Engineer: The site centres on a tryptophan in a helix of our target, an SCP2 domain-containing protein from Chloroflexota.

The target's sequence is: MEPPPGLTCRDAIRGMPLAFNAHAAAGLRAVIQFRITGAEPGDYYLRIAGGECFFHEGVFDKPDVSIHARSEVWLAIAHGELDGTLAYLTGRYRVEGNVWLLIRLKSLFSATGKA

The starting minibinder, 65 residues long, is: MEKEVEQFKEFSKEEQEEVISLMREASNQFYKVARENFTEEEYKKHIKRFLKFRLLLKIVEKIYQ

Modelled complex:
């Protein structure tokens, strides 16, 4: 199944706060940086604090984790076509920093957490 | 590795159980997917990262118990 027309990697990341699971993130304060390359390059970060998650464009000075991925790879993860932790282990993208935040992304941004 | 272990210790028991479950799932899939998708060179490159991941999993499983 192809993603709908107009869905970009930026849109996929910008939409992650809508799926944010505040319960799973109880007490978490973190900044998750995305450094996207490929066809749709861009830098974005998600700031988590106080049970909330906000999308920002740009590069945060000292993020807790930085995810470096080609846009097509991250879109596949966002669509559920590729497991994010397995993609990391098989070299599909690169991560710097707190690996636990990477591992927890599935639970922190769960489909059941839709607002 | 010691940074990751200290960070794990700061998790709640619920969070610890959650990340262990996720790590086990990814571990079980690694060999299956890597065997099907990697050349021998790619496998050798990624096996080192995977073995470090597995070592971390073993360590945190002991802490969780």
């Amino acid at each position: 199944m192809e993603p709908p027309p107009g869905l970009t990697c930026r849109d996929a990341i910008r939409g992650m706060p809508l799926a944010f699971n505040a319960h799973a993130a109880a007490g978490l304060r973190a900044v998750i940086q995305f450094r996207i390359t490929g066809a749709e390059p861009g830098d974005y970060y998600l700031r988590i604090a106080g049970g909330e998650c906000f999308f920002h464009e740009g590069v945060f000075d000292k993020p807790d984790v930085s995810i470096h991925a080609r846009s097509e790879v991250w879109l596949a993860i966002a669509h559920g076509e590729l497991d994010g932790t397995l993609a990391y282990l098989t070299g599909r993208y690169r991560v710097e920093g707190n690996v636990w935040l990477l591992i927890r992304l599935k639970s922190l941004f769960s489909a059941t957490g839709k607002a | 590795m010691e940074k990751e272990v200290e960070q794990f210790k700061e998790f709640s028991k619920e969070e610890q159980e959650e990340v262990i479950s996720l790590m086990r799932e990814a571990s079980n899939q690694f060999y299956k997917v890597a065997r099907e998708n990697f050349t021998e060179e790619e496998y050798k490159k990624h096996i080192k990262r995977f073995l470090k991941f597995r070592l971390l999993l073993k360590i945190v499983e002991k802490i969780y118990q």

How do they meet?

Analyst: All structures here are computed, and each outcome reflects how a model scores the predicted interface, with nothing measured. That tryptophan, target Trp100, sits among binder side chains including Phe8, Phe11, Met23 and Val60. Binder Glu15 and Glu18 pair with target Arg104, while binder Phe30 and Phe53 cover target Leu89. Each round changes the template, meaning the best binder so far.

Engineer: What happens with glutamine in place of both Glu18 and Glu25, valine in place of Ala26 and aspartate in place of Gln29?

Analyst: It ranks far worse, and no reliable complex emerges. In the template, Glu18 pairs with target Arg104, while Ala26 and Gln29 touch target Thr85 and Leu86. Lost charge pairing or crowding could contribute, but neither is isolated.

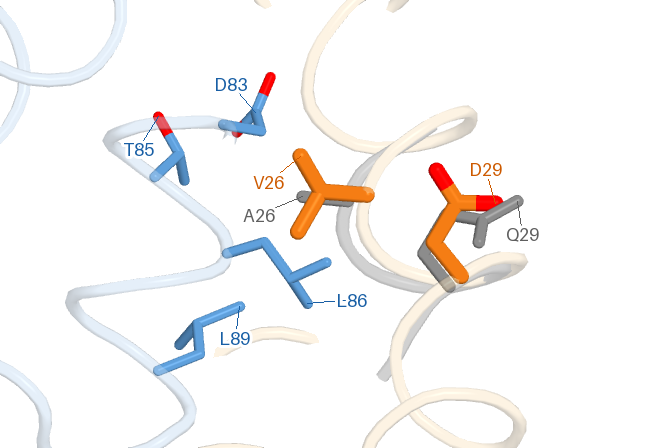
Valine in place of Ala26 and aspartate in place of Gln29, with old side chains gray, new ones orange, and target Asp83, Thr85, Leu86 and Leu89 blue. These views use one predicted model apiece and draw its polar contacts as dashes; the discussion ignores those that don't recur across predictions.

Engineer: And serine in place of Leu22, glutamine in place of Met23, alanine in place of Glu25 and leucine in place of Phe38?

Analyst: That is predicted to bind far worse, again without a dependable placement. Binder Leu22 and Met23 normally cover target Ile103, so making them polar plausibly weakens a hydrophobic patch.

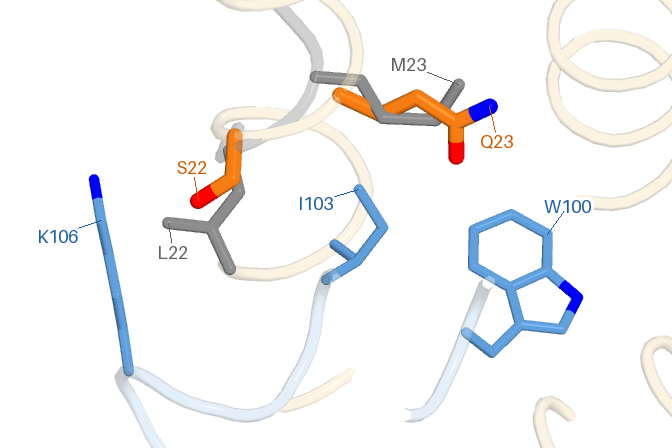
Glutamine in place of Met23 and serine in place of Leu22, with target Trp100, Ile103 and Lys106.

Engineer: What about just leucine in place of Met23?

Analyst: The modelled interface deteriorates. Leucine still meets target Trp100 and Ile103, but binder Phe53 loses target Thr85. A branched side chain may fit less comfortably than flexible methionine.

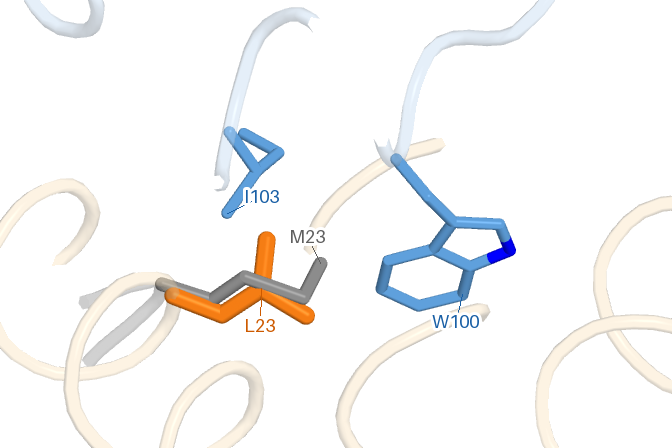
Leucine in place of Met23, with target Trp100 and Ile103.

Engineer: Leucine in place of Gln29?

Analyst: It ranks better and becomes the template. This second-helix position keeps its contact with target Leu86 and adds target Asp83. Leucine probably offers Leu86 a more compatible, nonpolar neighbour.

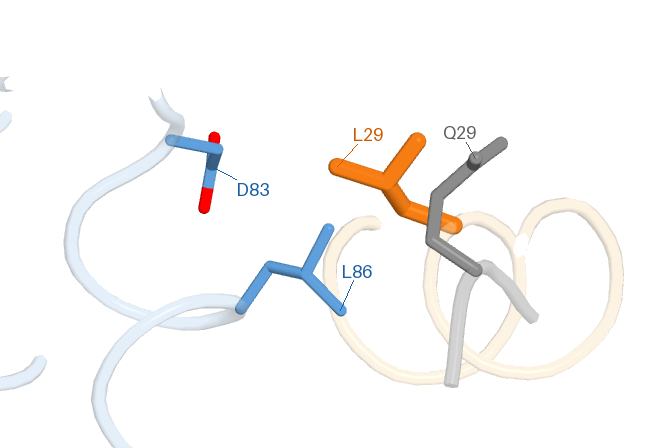
Leucine in place of Gln29, with target Asp83 and Leu86.

Engineer: How does tryptophan in place of Met23 fare?

Analyst: It is far inferior by the score. The ring reaches target Val99 besides Trp100 and Ile103, but binder Phe30 loses target Leu86 and Thr90, and binder Arg49 stops resting against target Tyr88. Its bulk may lever that patch apart.

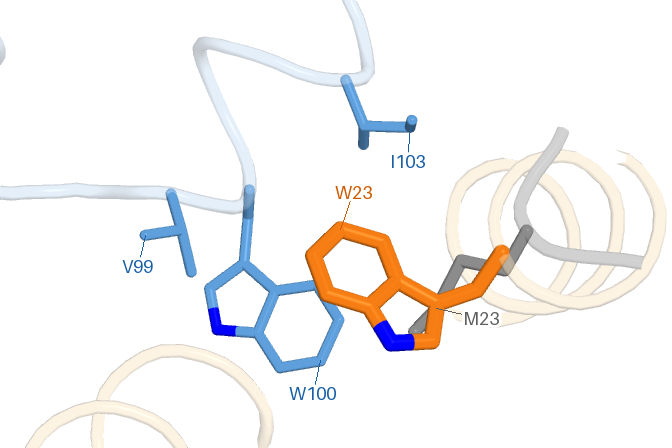
Tryptophan in place of Met23, with target Val99, Trp100 and Ile103.

Engineer: Isoleucine in place of Val60, on the third helix?

Analyst: The ranking is about the same, so valine stays. Either touches target Trp100, and a new hydrogen bond from binder Gln7 to that tryptophan brings no evident benefit.

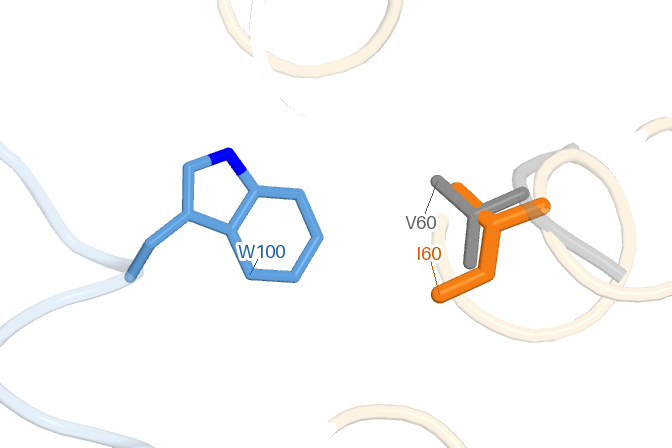
Isoleucine in place of Val60, with target Trp100.

Engineer: What of leucine in place of both Phe8 and Phe11, aspartate in place of Val19 and phenylalanine in place of Arg49?

Analyst: Together they are expected to hurt greatly, and the binder's position becomes uncertain. The template's Phe8, Phe11 and Val19 flank target Trp100, where burying a charge could be costly. Phenylalanine also cannot reproduce Arg49's hydrogen bond to the backbone of target Tyr88.

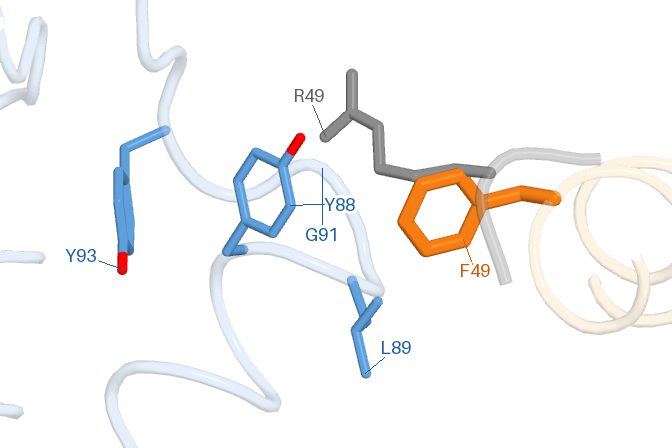
Phenylalanine in place of Arg49, laid onto the template's pose, with target Tyr88, Leu89, Gly91 and Tyr93.

Engineer: And isoleucine in place of Glu4, arginine in place of Glu15, glycine in place of Glu18 and glutamine in place of Leu29?

Analyst: This round ranks worse. The salt bridges to target Arg104 vanish, as do contacts with target Ser107 and Asp83. Binder Arg15 hydrogen-bonds to the backbone of target Ala26 but brings positive charge beside Arg104, probably repelling it.

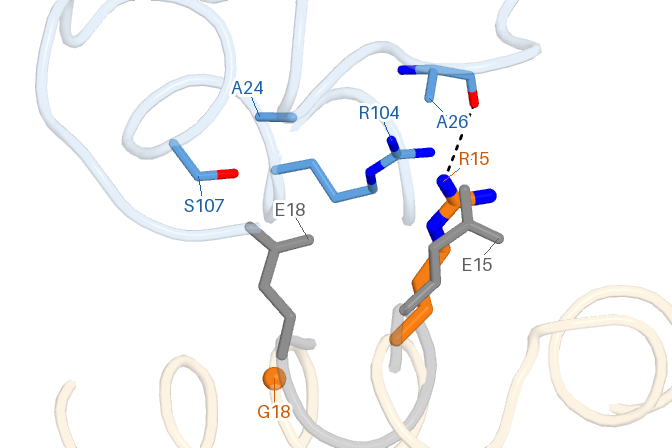
Arginine in place of Glu15 and glycine in place of Glu18, with target Ala24, Ala26, Arg104 and Ser107.

Engineer: Methionine in place of Phe11, in the loop after the first helix?

Analyst: The modelled interface improves, and the change is carried forward. Both residues lie against target Trp100, so the contacts do not explain the gain.

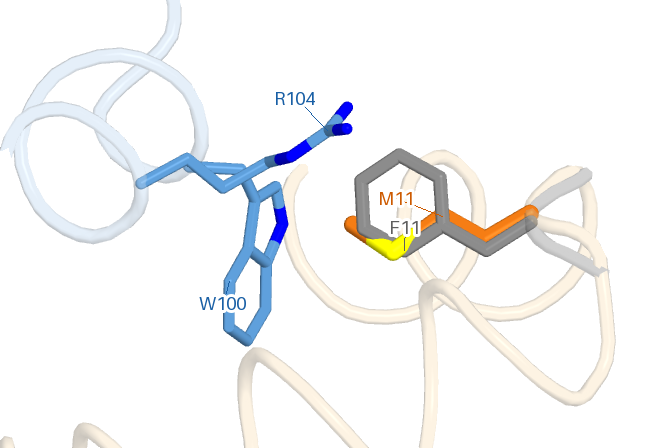
Methionine in place of Phe11, with target Trp100 and Arg104.

Engineer: How about serine in place of Ala26, alanine in place of Phe30, phenylalanine in place of Val33 and tyrosine in place of Arg49?

Analyst: That is predicted to bind much worse. Binder position 30 keeps target Leu89 but loses Leu86 and Thr90, and the tyrosine only grazes target Tyr88, without the hydrogen bond. Binder Leu29 also disengages, suggesting the whole patch loosens.

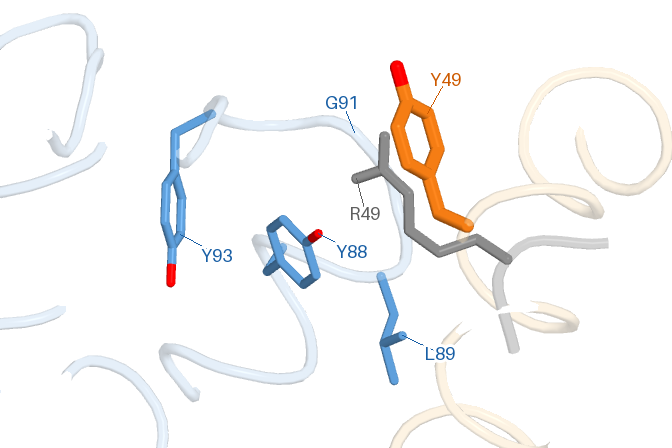
Tyrosine in place of Arg49, with target Tyr88, Leu89, Gly91 and Tyr93.

Engineer: Leucine in place of both Glu4 and Phe30, aspartate in place of Glu18 and methionine in place of Phe53?

Analyst: The modelled interface deteriorates sharply. The aspartate preserves the pairing with target Arg104, but binder position 30 loses target Leu86 and Thr90, and position 53 loses target Thr85. Removing the aromatic rings seems the likelier cause.

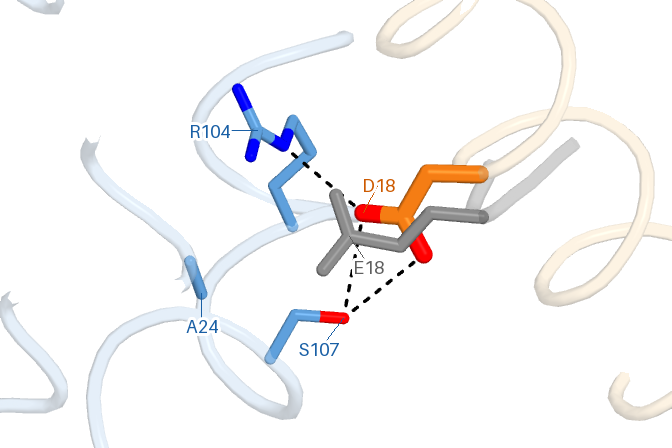
Aspartate in place of Glu18, with target Ala24, Arg104 and Ser107.

Engineer: Alanine in place of Leu29?

Analyst: It is inferior by the score. Alanine still touches target Leu86 but falls short of Asp83, suggesting that reach matters alongside nonpolar character.

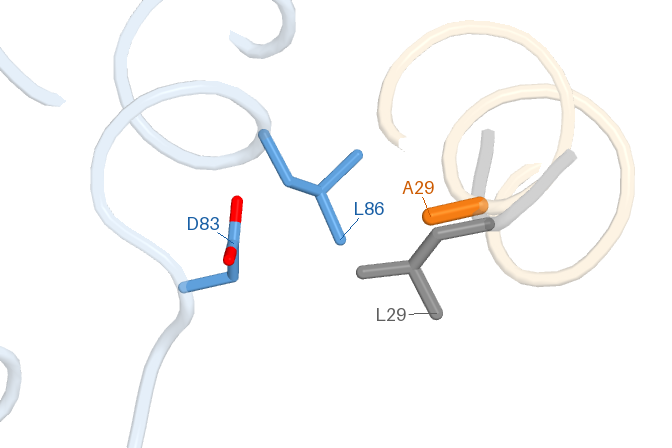
Alanine in place of Leu29, with target Asp83 and Leu86.

Engineer: What about glutamate in place of Lys3, aspartate in place of Glu18, glycine in place of Val19 and lysine in place of Arg49?

Analyst: The set is expected to help, and all four enter the template. Binder Asp18 retains the bonds to target Arg104 and Ser107, while Lys49 keeps the backbone hydrogen bond to target Tyr88 and now nestles against that residue. Binder Gly19 largely gives up valine's contacts with target Trp100 and Arg104, binder Leu22 reaches that arginine, and Glu3 makes no lasting contact. No single change can take the credit.

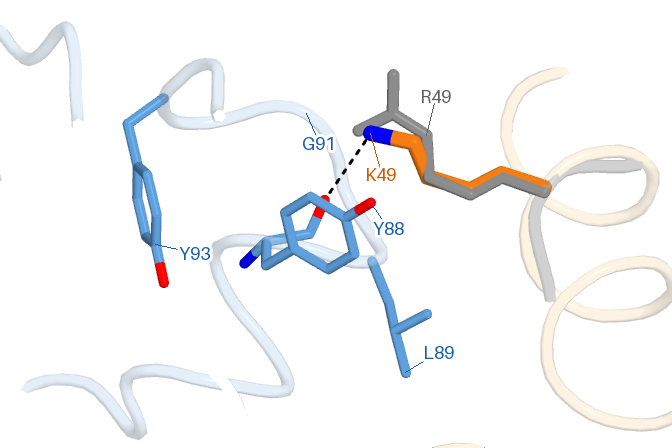
Lysine in place of Arg49, with target Tyr88, Leu89, Gly91 and Tyr93.

Engineer: Alanine in place of Glu10?

Analyst: It ranks about level and is not kept. Neither residue at this first-helix position steadily engages the target.

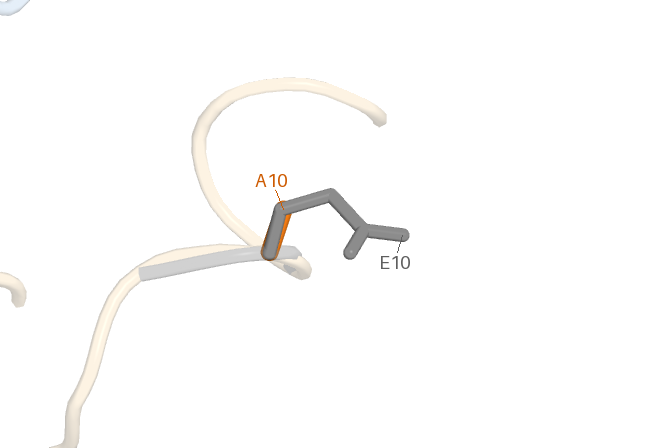
Alanine in place of Glu10, with no target residue close enough to draw.

Engineer: Glutamine in place of Lys44?

Analyst: Predicted binding is essentially unchanged, so the template stands. This third-helix position stays off the interface, although binder Phe50 picks up target Leu89.

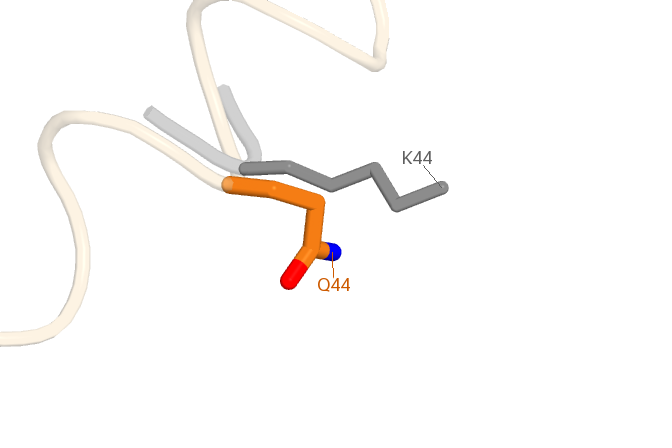
Glutamine in place of Lys44, with no target residue close enough to draw.

Engineer: Lysine in place of Glu25?

Analyst: It is comparable by the score, and glutamate stays. Target Lys106 loses its salt bridge to this position and its contact with binder Leu22, so those appear dispensable.

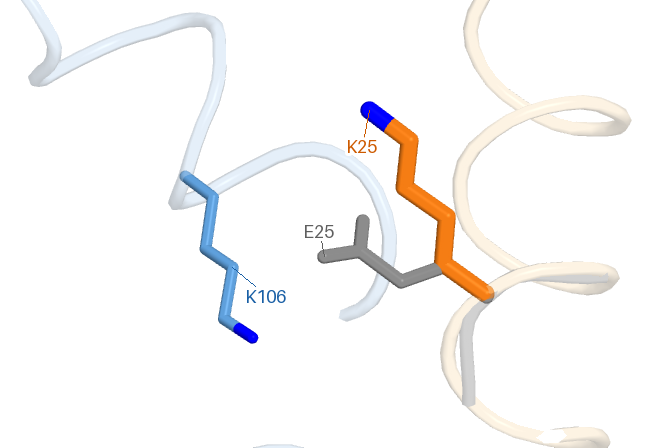
Lysine in place of Glu25, with target Lys106.

Engineer: Isoleucine in place of Phe30?

Analyst: That ranks far worse. Phenylalanine spans target Leu86 and Leu89, whereas isoleucine reaches only Leu89. Hydrophobicity without the ring's breadth is apparently insufficient.

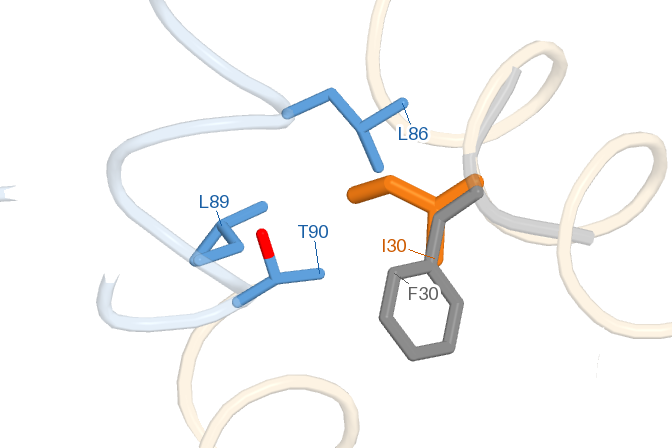
Isoleucine in place of Phe30, with target Leu86, Leu89 and Thr90.

Engineer: Which design comes out best overall?

Analyst: The one carrying Glu3, Met11, Asp18, Gly19, Leu29 and Lys49. It is predicted to bind far better than the start, with a confidently modelled interface.

Its sequence is: MEEEVEQFKEMSKEEQEDGISLMREASNLFYKVARENFTEEEYKKHIKKFLKFRLLLKIVEKIYQ

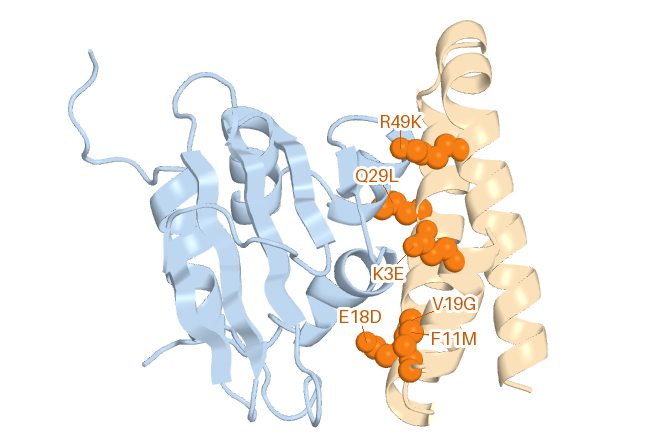
The final complex, with the target pale blue, the binder pale orange and side chains that differ from the start as orange spheres.

Engineer: So what does this target want from a binder?

Analyst: The predictions favor nonpolar cover over two patches. Around target Trp100 and Ile103, binder Phe8, Met11, Leu22, Met23, Leu56 and Val60 supply it, with flexible methionine preferred at 11 and 23. Around target Leu86 and Leu89, they favor leucine at binder position 29 and phenylalanine at 30, probably also at 53.

At the edges, they favor acidic binder residues at 15 and 18 facing target Arg104, and a long, positive hydrogen-bond donor at 49 for target Tyr88's backbone, though that evidence comes from combined changes. They disfavor branching or extra bulk at binder position 23, shrinking 29, removing the ring at 30 and, more tentatively, putting charged or polar side chains at 19, 22 or 23.